Nanobody design review: a Hyphomicrobiales ETC complex I subunit-like protein

A methionine near the target's C-terminus is the most distinctive residue of this site, its flexible, nonpolar side chain surrounded by both loop and framework residues of the starting binder. The target is an ETC complex I subunit-like protein from Hyphomicrobiales, and the binder is a 117-residue nanobody (VHH). All structures and binding outcomes here are computed, and none has been measured.

Target sequence: MHAELNKPARLQYWSANREASERDAIDFETLDDAVAFAMTQKPGNKDIAWVRTESGETLTPEKLAALWEITRMRQ

Starting nanobody: EVQLVESGGGLVQPGGSLRLSCAASGGTSTNYTMGWFRQAPGKEREFVAAIAVLLGITAYADSVKGRFTISADNSKNTAYLQMNSLKPEDTAVYYCAKREVGQIKDWGQGTLVTVSS

In silico complex, binder last:
Amino acid sequence: MHAELNKPARLQYWSANREASERDAIDFETLDDAVAFAMTQKPGNKDIAWVRTESGETLTPEKLAALWEITRMRQ
Amino acid sequence: EVQLVESGGGLVQPGGSLRLSCAASGGTSTNYTMGWFRQAPGKEREFVAAIAVLLGITAYADSVKGRFTISADNSKNTAYLQMNSLKPEDTAVYYCAKREVGQIKDWGQGTLVTVSS
């Protein structure tokens, strides 16, 4: 997979309080930011479902962890 | 202790190709990232490409997309950077880096690439 880290992305999750937000999404200006957000959540705070890239790719938690390591390499 | 040995640098004409290699030894994990950085005279070191070796996920700097390809051969603990369509702007010392999860980056000593007529 060739990642477009500087392109927009949408993160889908559910919160610990599911009554208020059955479909929660956060738009990020860059995939880098979406990945960092997903990988820095405390257990039980937000359960990350996937990230959708600008190109329409759906990134599972396993792929997000790998992208996080790419981001750490770049820094 | 991780040790990195880079090779493949040299002098090449514009439009040419080079393949850089980075052989890693040591380390304690099969889950790691290999990357290439470069530093031109008078400029800061910049990111070129990286690969997360387990899933083969790659990322590139915009300036090299479509021209450079990073790959890895995990059986040899070696990363490669295939550089095609080289431009004078690609002239730099190229550094290999390796990062295991949760650790700081280890760096190679660098290999010089000169693109000139």

Numbering is sequential along each chain, not by an antibody scheme. That methionine, target Met73, lies in a helix and meets binder Thr33, Phe37, Ala97, Arg99 and Lys105. The binder's CDR2 covers the same helix from Glu62 to Ile70 and pairs with the backbone of the target's N-terminus. Each mutant is built on and compared with the reference, the best design so far.

Together, I57V, T58L and K105W in the binding region are predicted to strongly disfavor binding. In the reference, binder Ile57 rests on target Lys63 and Leu67, while binder Thr58 hydrogen-bonds to the target backbone at Met1 and Ala3, and Lys105 does so at Met73 and Gln75. The mutant cannot be placed reliably, so no single mutation can be blamed. None is kept.

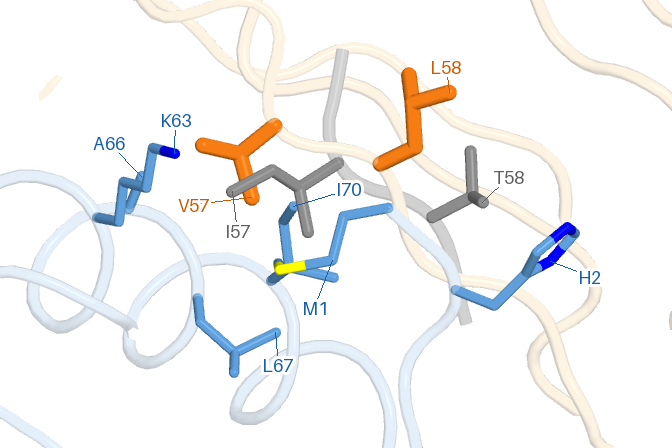
I57V and T58L near target Met1, Lys63 and Leu67, with old side chains gray, new ones orange and target residues blue. Dashes in these pictures mark polar contacts in a single prediction; the text follows the consensus of the predictions, so the two can differ.

Predicted binding by the L55Y mutant resembles that of the reference. Leucine at this CDR2 position touches target Glu62 and Lys63, whereas tyrosine touches Glu62 and Ala66. Binder Ala52 also reaches Ala66, and binder Gly56 gains a backbone hydrogen bond to target Met1. These additions bring no clear benefit, so Leu55 stays.

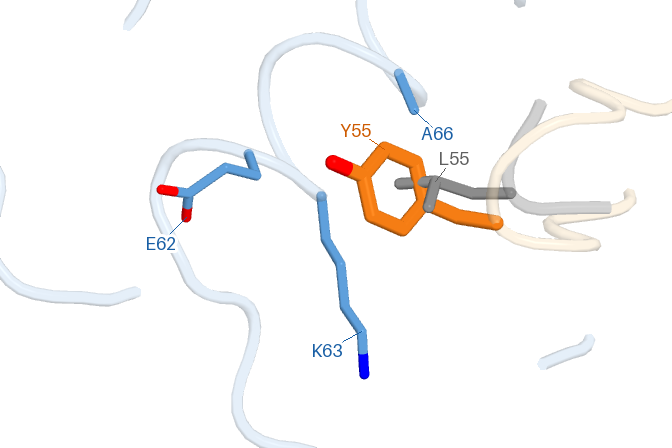
L55Y beside target Glu62, Lys63 and Ala66.

Combining N31K, L55Y and T58Y strengthens modelled binding, and this mutant becomes the reference. In CDR2, Tyr58 gives up threonine's side-chain hydrogen bond but keeps the backbone pairing and lays its ring against target Met1 and His2. Binder Tyr55 sits as before, and position 31 in CDR1 has no steady contact either way. Binder Thr33 gains target Ile70, while Ile57 leaves target Leu67. Since L55Y alone is neutral, the ring at 58 is a plausible contributor, though its effect is not isolated.

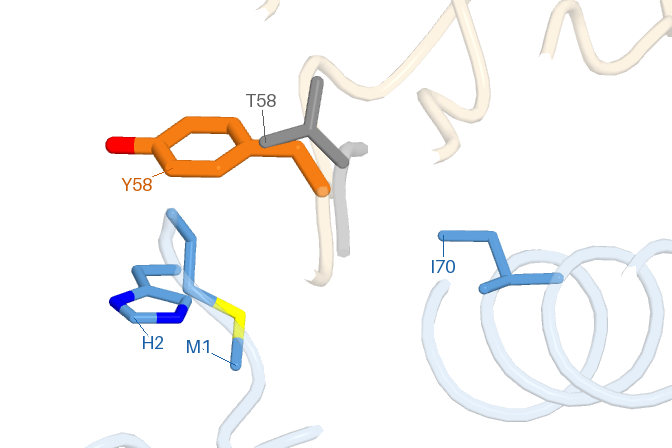
T58Y beside target Met1, His2 and Ile70.

Introduced into CDR2, A50F, A52Y and G56F give a severely compromised predicted affinity and are dropped. The reference has binder Ala50 grazing target Ile70 and Met73, Ala52 against target Ala66 and Ile70, and Gly56 bonded to the target's Met1 backbone. No trustworthy pose emerges for the mutant, perhaps because three rings cannot fit where such small residues sit.

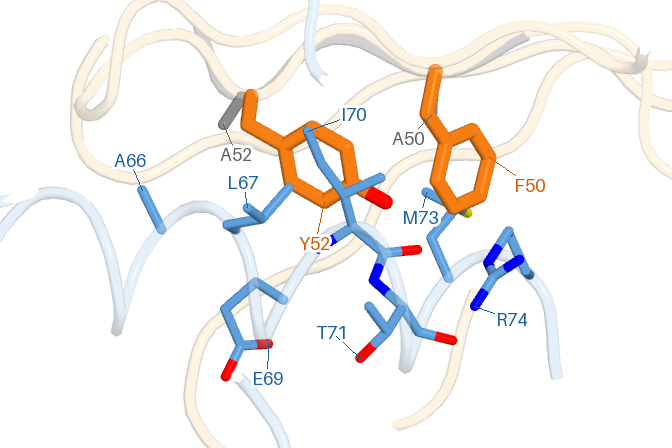
A52Y and A50F, laid onto the earlier design's pose, near target Ala66, Ile70 and Met73.

Relative to the reference, K105R seems to leave modelled complex formation unaffected. Arginine at this CDR3 position repeats lysine's hydrogen bonds to the backbone of target Met73 and Gln75 and its packing against Met73, while binder Ala50 gains contact with target Ile70. Either long, positive side chain apparently serves, and Lys105 stays.

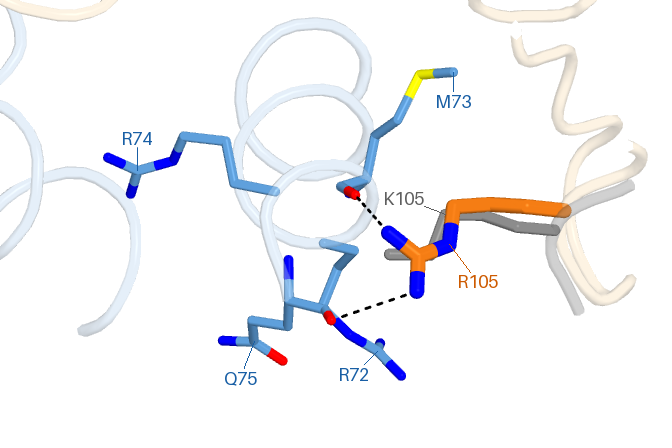
K105R beside target Arg72, Met73, Arg74 and Gln75.

Set against the reference, the CDR3 mutant with R99K and V101P shows superior predicted binding and replaces it. Binder Arg99 forms a salt bridge with target Glu69 but lies close to the positive target Arg72. Lys99 keeps the bridge without that close approach and leans on target Met73. Pro101 touches Glu69 as valine does, and may stiffen the loop. Less repulsion, more rigidity or both could explain the gain, which comes despite a lost salt bridge between binder Lys65 and target Glu4.

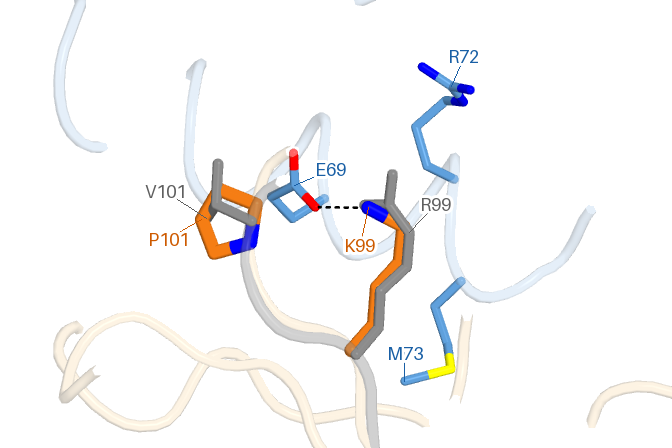
R99K and V101P beside target Glu69, Arg72 and Met73.

I104P in CDR3 has a neutral influence on computed binding and is not kept. Neither residue holds a steady contact with the target. The bridge from binder Lys65 to target Glu4 returns and binder Ala97 leaves target Met73, with no evident net effect.

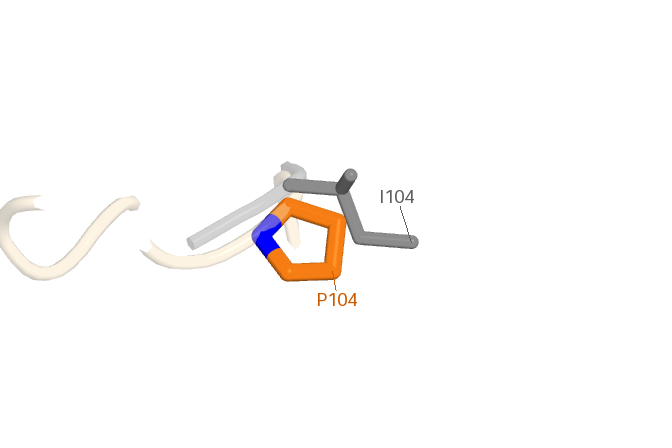
I104P, with no target residue close enough to draw.

Predicted binding by the Y58L mutant falls far behind that of the reference, so Tyr58 stays. Leucine preserves the backbone bonds to target Met1 and Ala3 and still touches His2, but loses the packing against Met1. Binder Tyr60 also leaves target His2, and Thr33 leaves target Ile70. Backbone pairing and a nonpolar side chain seem insufficient here, and a broad, flat ring may support the target's N-terminus better.

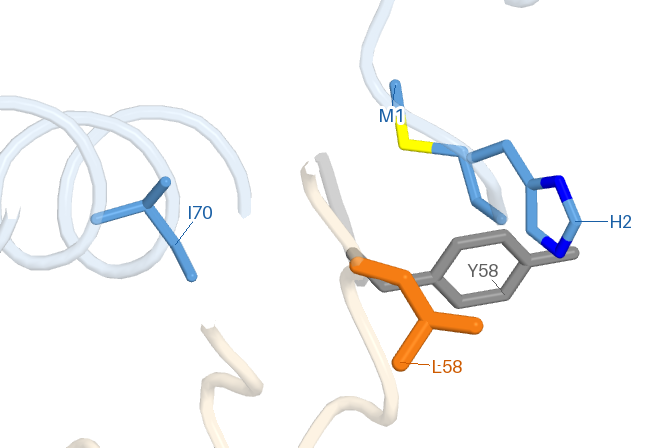
Y58L beside target Met1, His2 and Ile70.

Y58W with P101A leaves predicted binding essentially unchanged, and neither is adopted. Tryptophan reproduces tyrosine's contacts with target Met1, His2 and Ala3, consistent with a preference for aromatic rings. Ala101 loses proline's contact with target Glu69, whose backbone now accepts a hydrogen bond from binder Lys99, and binder Thr33 and Ala52 lose some helix packing. The two mutations could be offsetting each other.

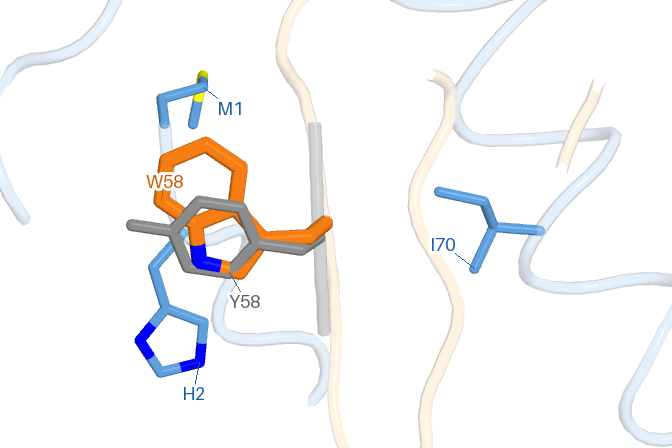
Y58W beside target Met1, His2 and Ile70.

Introduced together, Y55T, P101S and G102A compromise the computed affinity and are discarded. Binder Tyr55 spans target Glu62, Lys63 and Ala66, but the shorter threonine reaches only Ala66. In CDR3, Ser101 merely brushes target Glu69, and Ala102 lacks even glycine's faint contact with it. Thinner coverage of the helix may be responsible, although binder Ile104 gains target Met73.

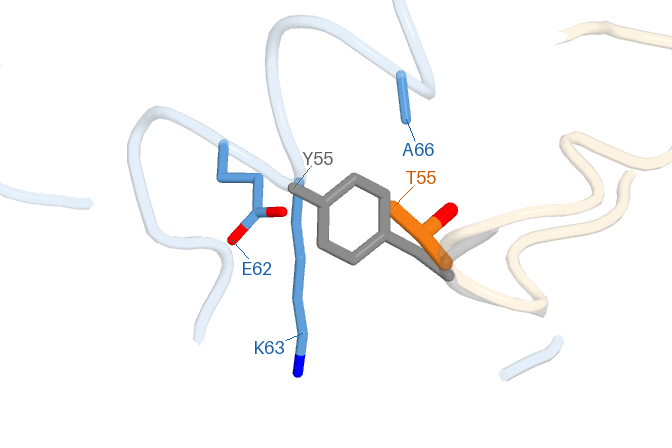
Y55T beside target Glu62, Lys63 and Ala66.

Compared with the reference, L54A appears to leave predicted complex formation unaffected. Although this position is in CDR2, neither side chain steadily engages the target, which probably explains the tolerance. Leu54 is retained.

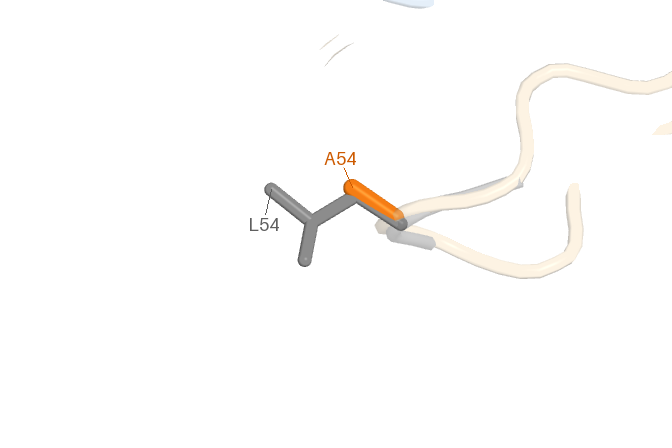
L54A, with no target residue near enough to show.

Set against the reference, the Y58Q mutant is inferior in modelled binding and is dropped. Glutamine keeps the backbone pairing and the contact with target His2, even adding a hydrogen bond to it, but no longer covers Met1. Binder Ala50 and Tyr55 lose target Ile70 and Ala66, respectively. The new polar bond apparently cannot replace the ring's packing.

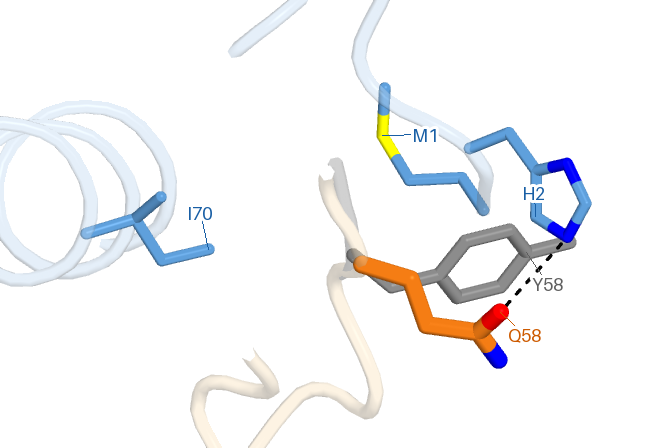
Y58Q beside target Met1, His2 and Ile70.

Y58T and K99R, which restore two starting residues in the binding region, are predicted to disfavor binding. Thr58 hydrogen-bonds to target His2 and the Met1 backbone but lacks tyrosine's packing against them. Arg99 keeps the bridge to target Glu69 while again bringing its charge near Arg72. Either change could contribute, and neither is kept.

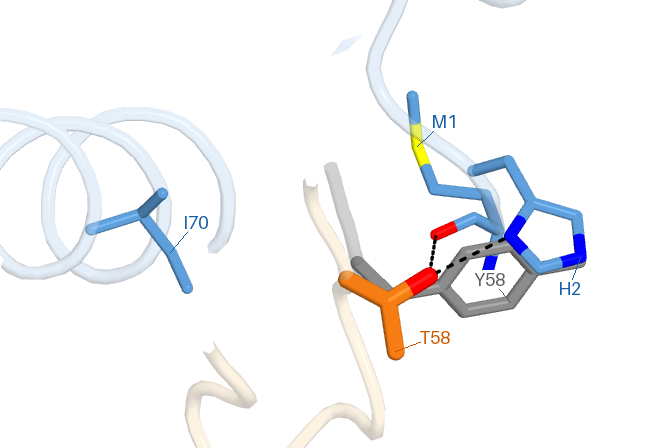
Y58T beside target Met1, His2 and Ile70.

Computed binding by the T30S mutant is much like that of the reference. This CDR1 position makes no lasting target contact with or without threonine's methyl group. The bridge from binder Lys65 to target Glu4 reappears, again without clear benefit, and Thr30 stays.

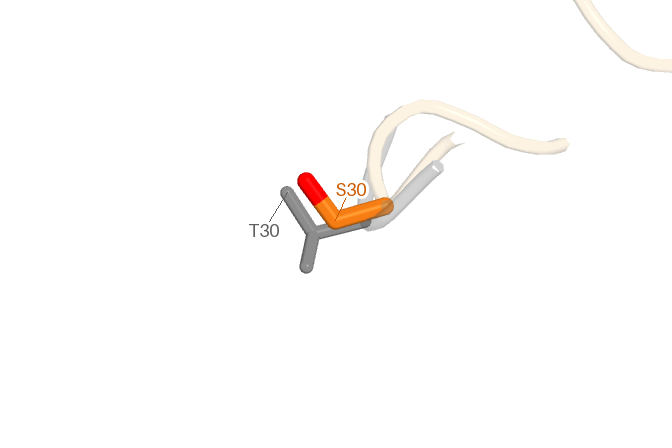
T30S, with no target residue close enough to draw.

Pairing Y58Q with K99R weakens predicted binding, and the reference stands. Gln58 again exchanges packing against target Met1 for a hydrogen bond to His2, and Arg99 again approaches target Arg72. Because Y58Q is unfavorable alone, this mutant does not establish a separate penalty for arginine.

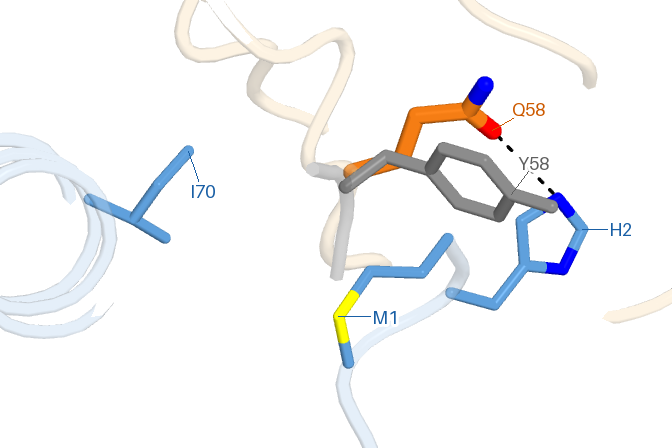
Y58Q with target Met1, His2 and Ile70 alongside.

Introduced into CDR1, S29F improves the predicted affinity, making this mutant the reference. Neither serine nor phenylalanine steadily touches the target, and the only new contact is between binder Thr33 and target Glu69. The ring might settle CDR1 into a more suitable shape, but the contacts do not readily explain the gain.

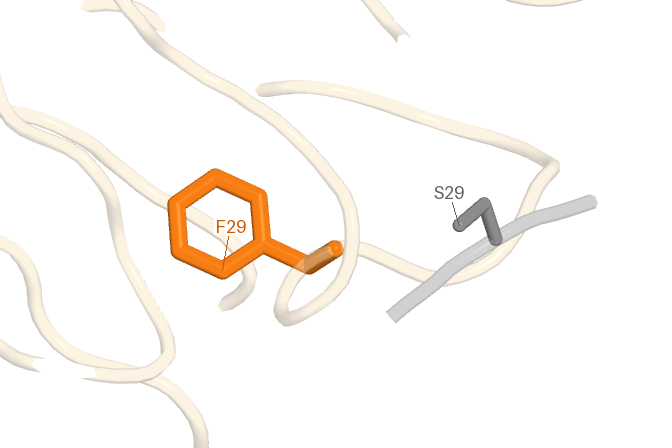
S29F, with the old binder laid onto the new pose and no target residue close enough to draw.

Relative to the reference, G56S with Y58R seems to disfavor modelled complex formation, and both are dropped. The backbone bonds from these CDR2 positions to the target's N-terminus survive, but arginine loses tyrosine's packing against target Met1 and His2. This fits the other nonaromatic residues at 58, though Ser56 may share the cost.

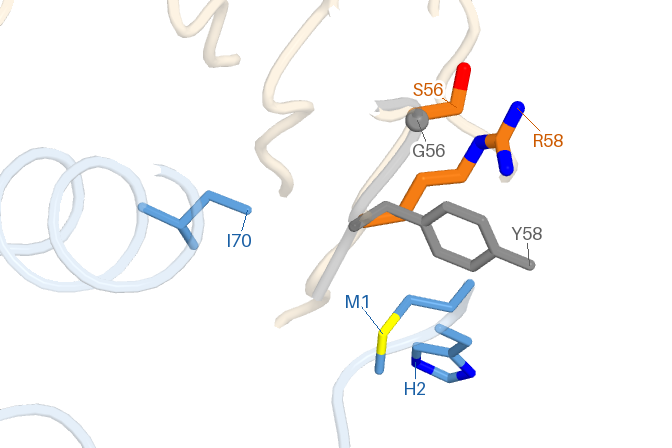
Y58R and G56S beside target Met1, His2 and Ile70.

Set against the reference, the mutant with G35F, G56L and A97F shows inferior predicted binding and is not adopted. In CDR1, Gly35 only grazes target Met73, whereas Phe35 presses on Ile70 and Met73. Phe97 in CDR3 touches Met73 as alanine does, and Leu56 keeps the backbone bond to target Met1. Binder Thr33 and Phe37, however, both lose Met73, suggesting that the added rings displace existing packing.

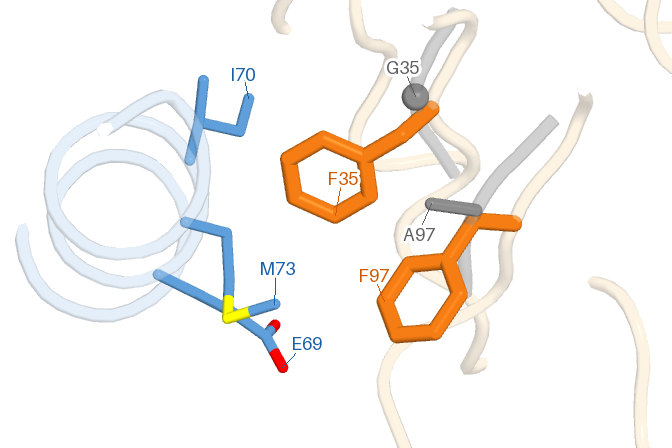
G35F and A97F beside target Glu69, Ile70 and Met73.

The best design overall carries S29F, N31K, L55Y, T58Y, R99K and V101P. Its interface is modelled with confidence, and it is predicted to bind far better than the starting nanobody.

Final sequence: EVQLVESGGGLVQPGGSLRLSCAASGGTFTKYTMGWFRQAPGKEREFVAAIAVLYGIYAYADSVKGRFTISADNSKNTAYLQMNSLKPEDTAVYYCAKKEPGQIKDWGQGTLVTVSS

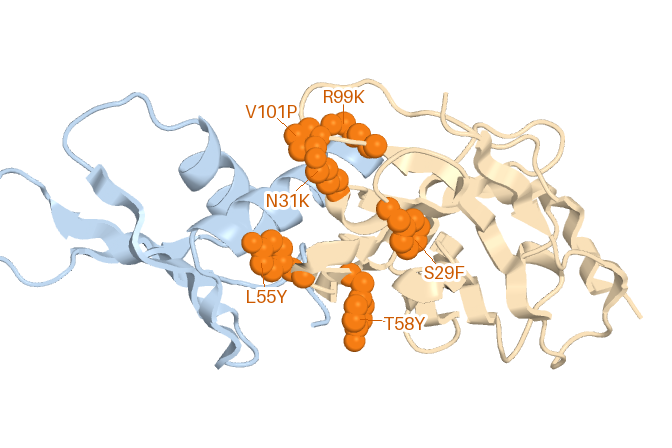
The whole final complex, with the target pale blue, the binder pale orange and side chains that differ from the start as orange spheres.

The predictions favor a binder that holds both the target's N-terminus and its C-terminal helix. At the N-terminus, they favor backbone pairing through binder positions 56 and 58, with an aromatic ring at 58 against target Met1 and His2. Tyrosine has the best support and tryptophan appears tolerated, while mutants with leucine, glutamine, threonine or arginine there fare worse.

Along the helix, the favored design keeps binder Ala50 and Ala52 small over target Ile70, has a large side chain at 55, and surrounds target Met73 with binder Thr33, Phe37 and Ala97. It places Lys99 and Pro101 against target Glu69, and either lysine or arginine at 105 can bond to the target's C-terminal backbone. Binder Phe29 is also favored, for reasons that remain unclear. The predictions argue against trading the ring at 58 for hydrogen bonds, and against enlarging several of the small residues at 35, 50, 52, 56 and 97 at once.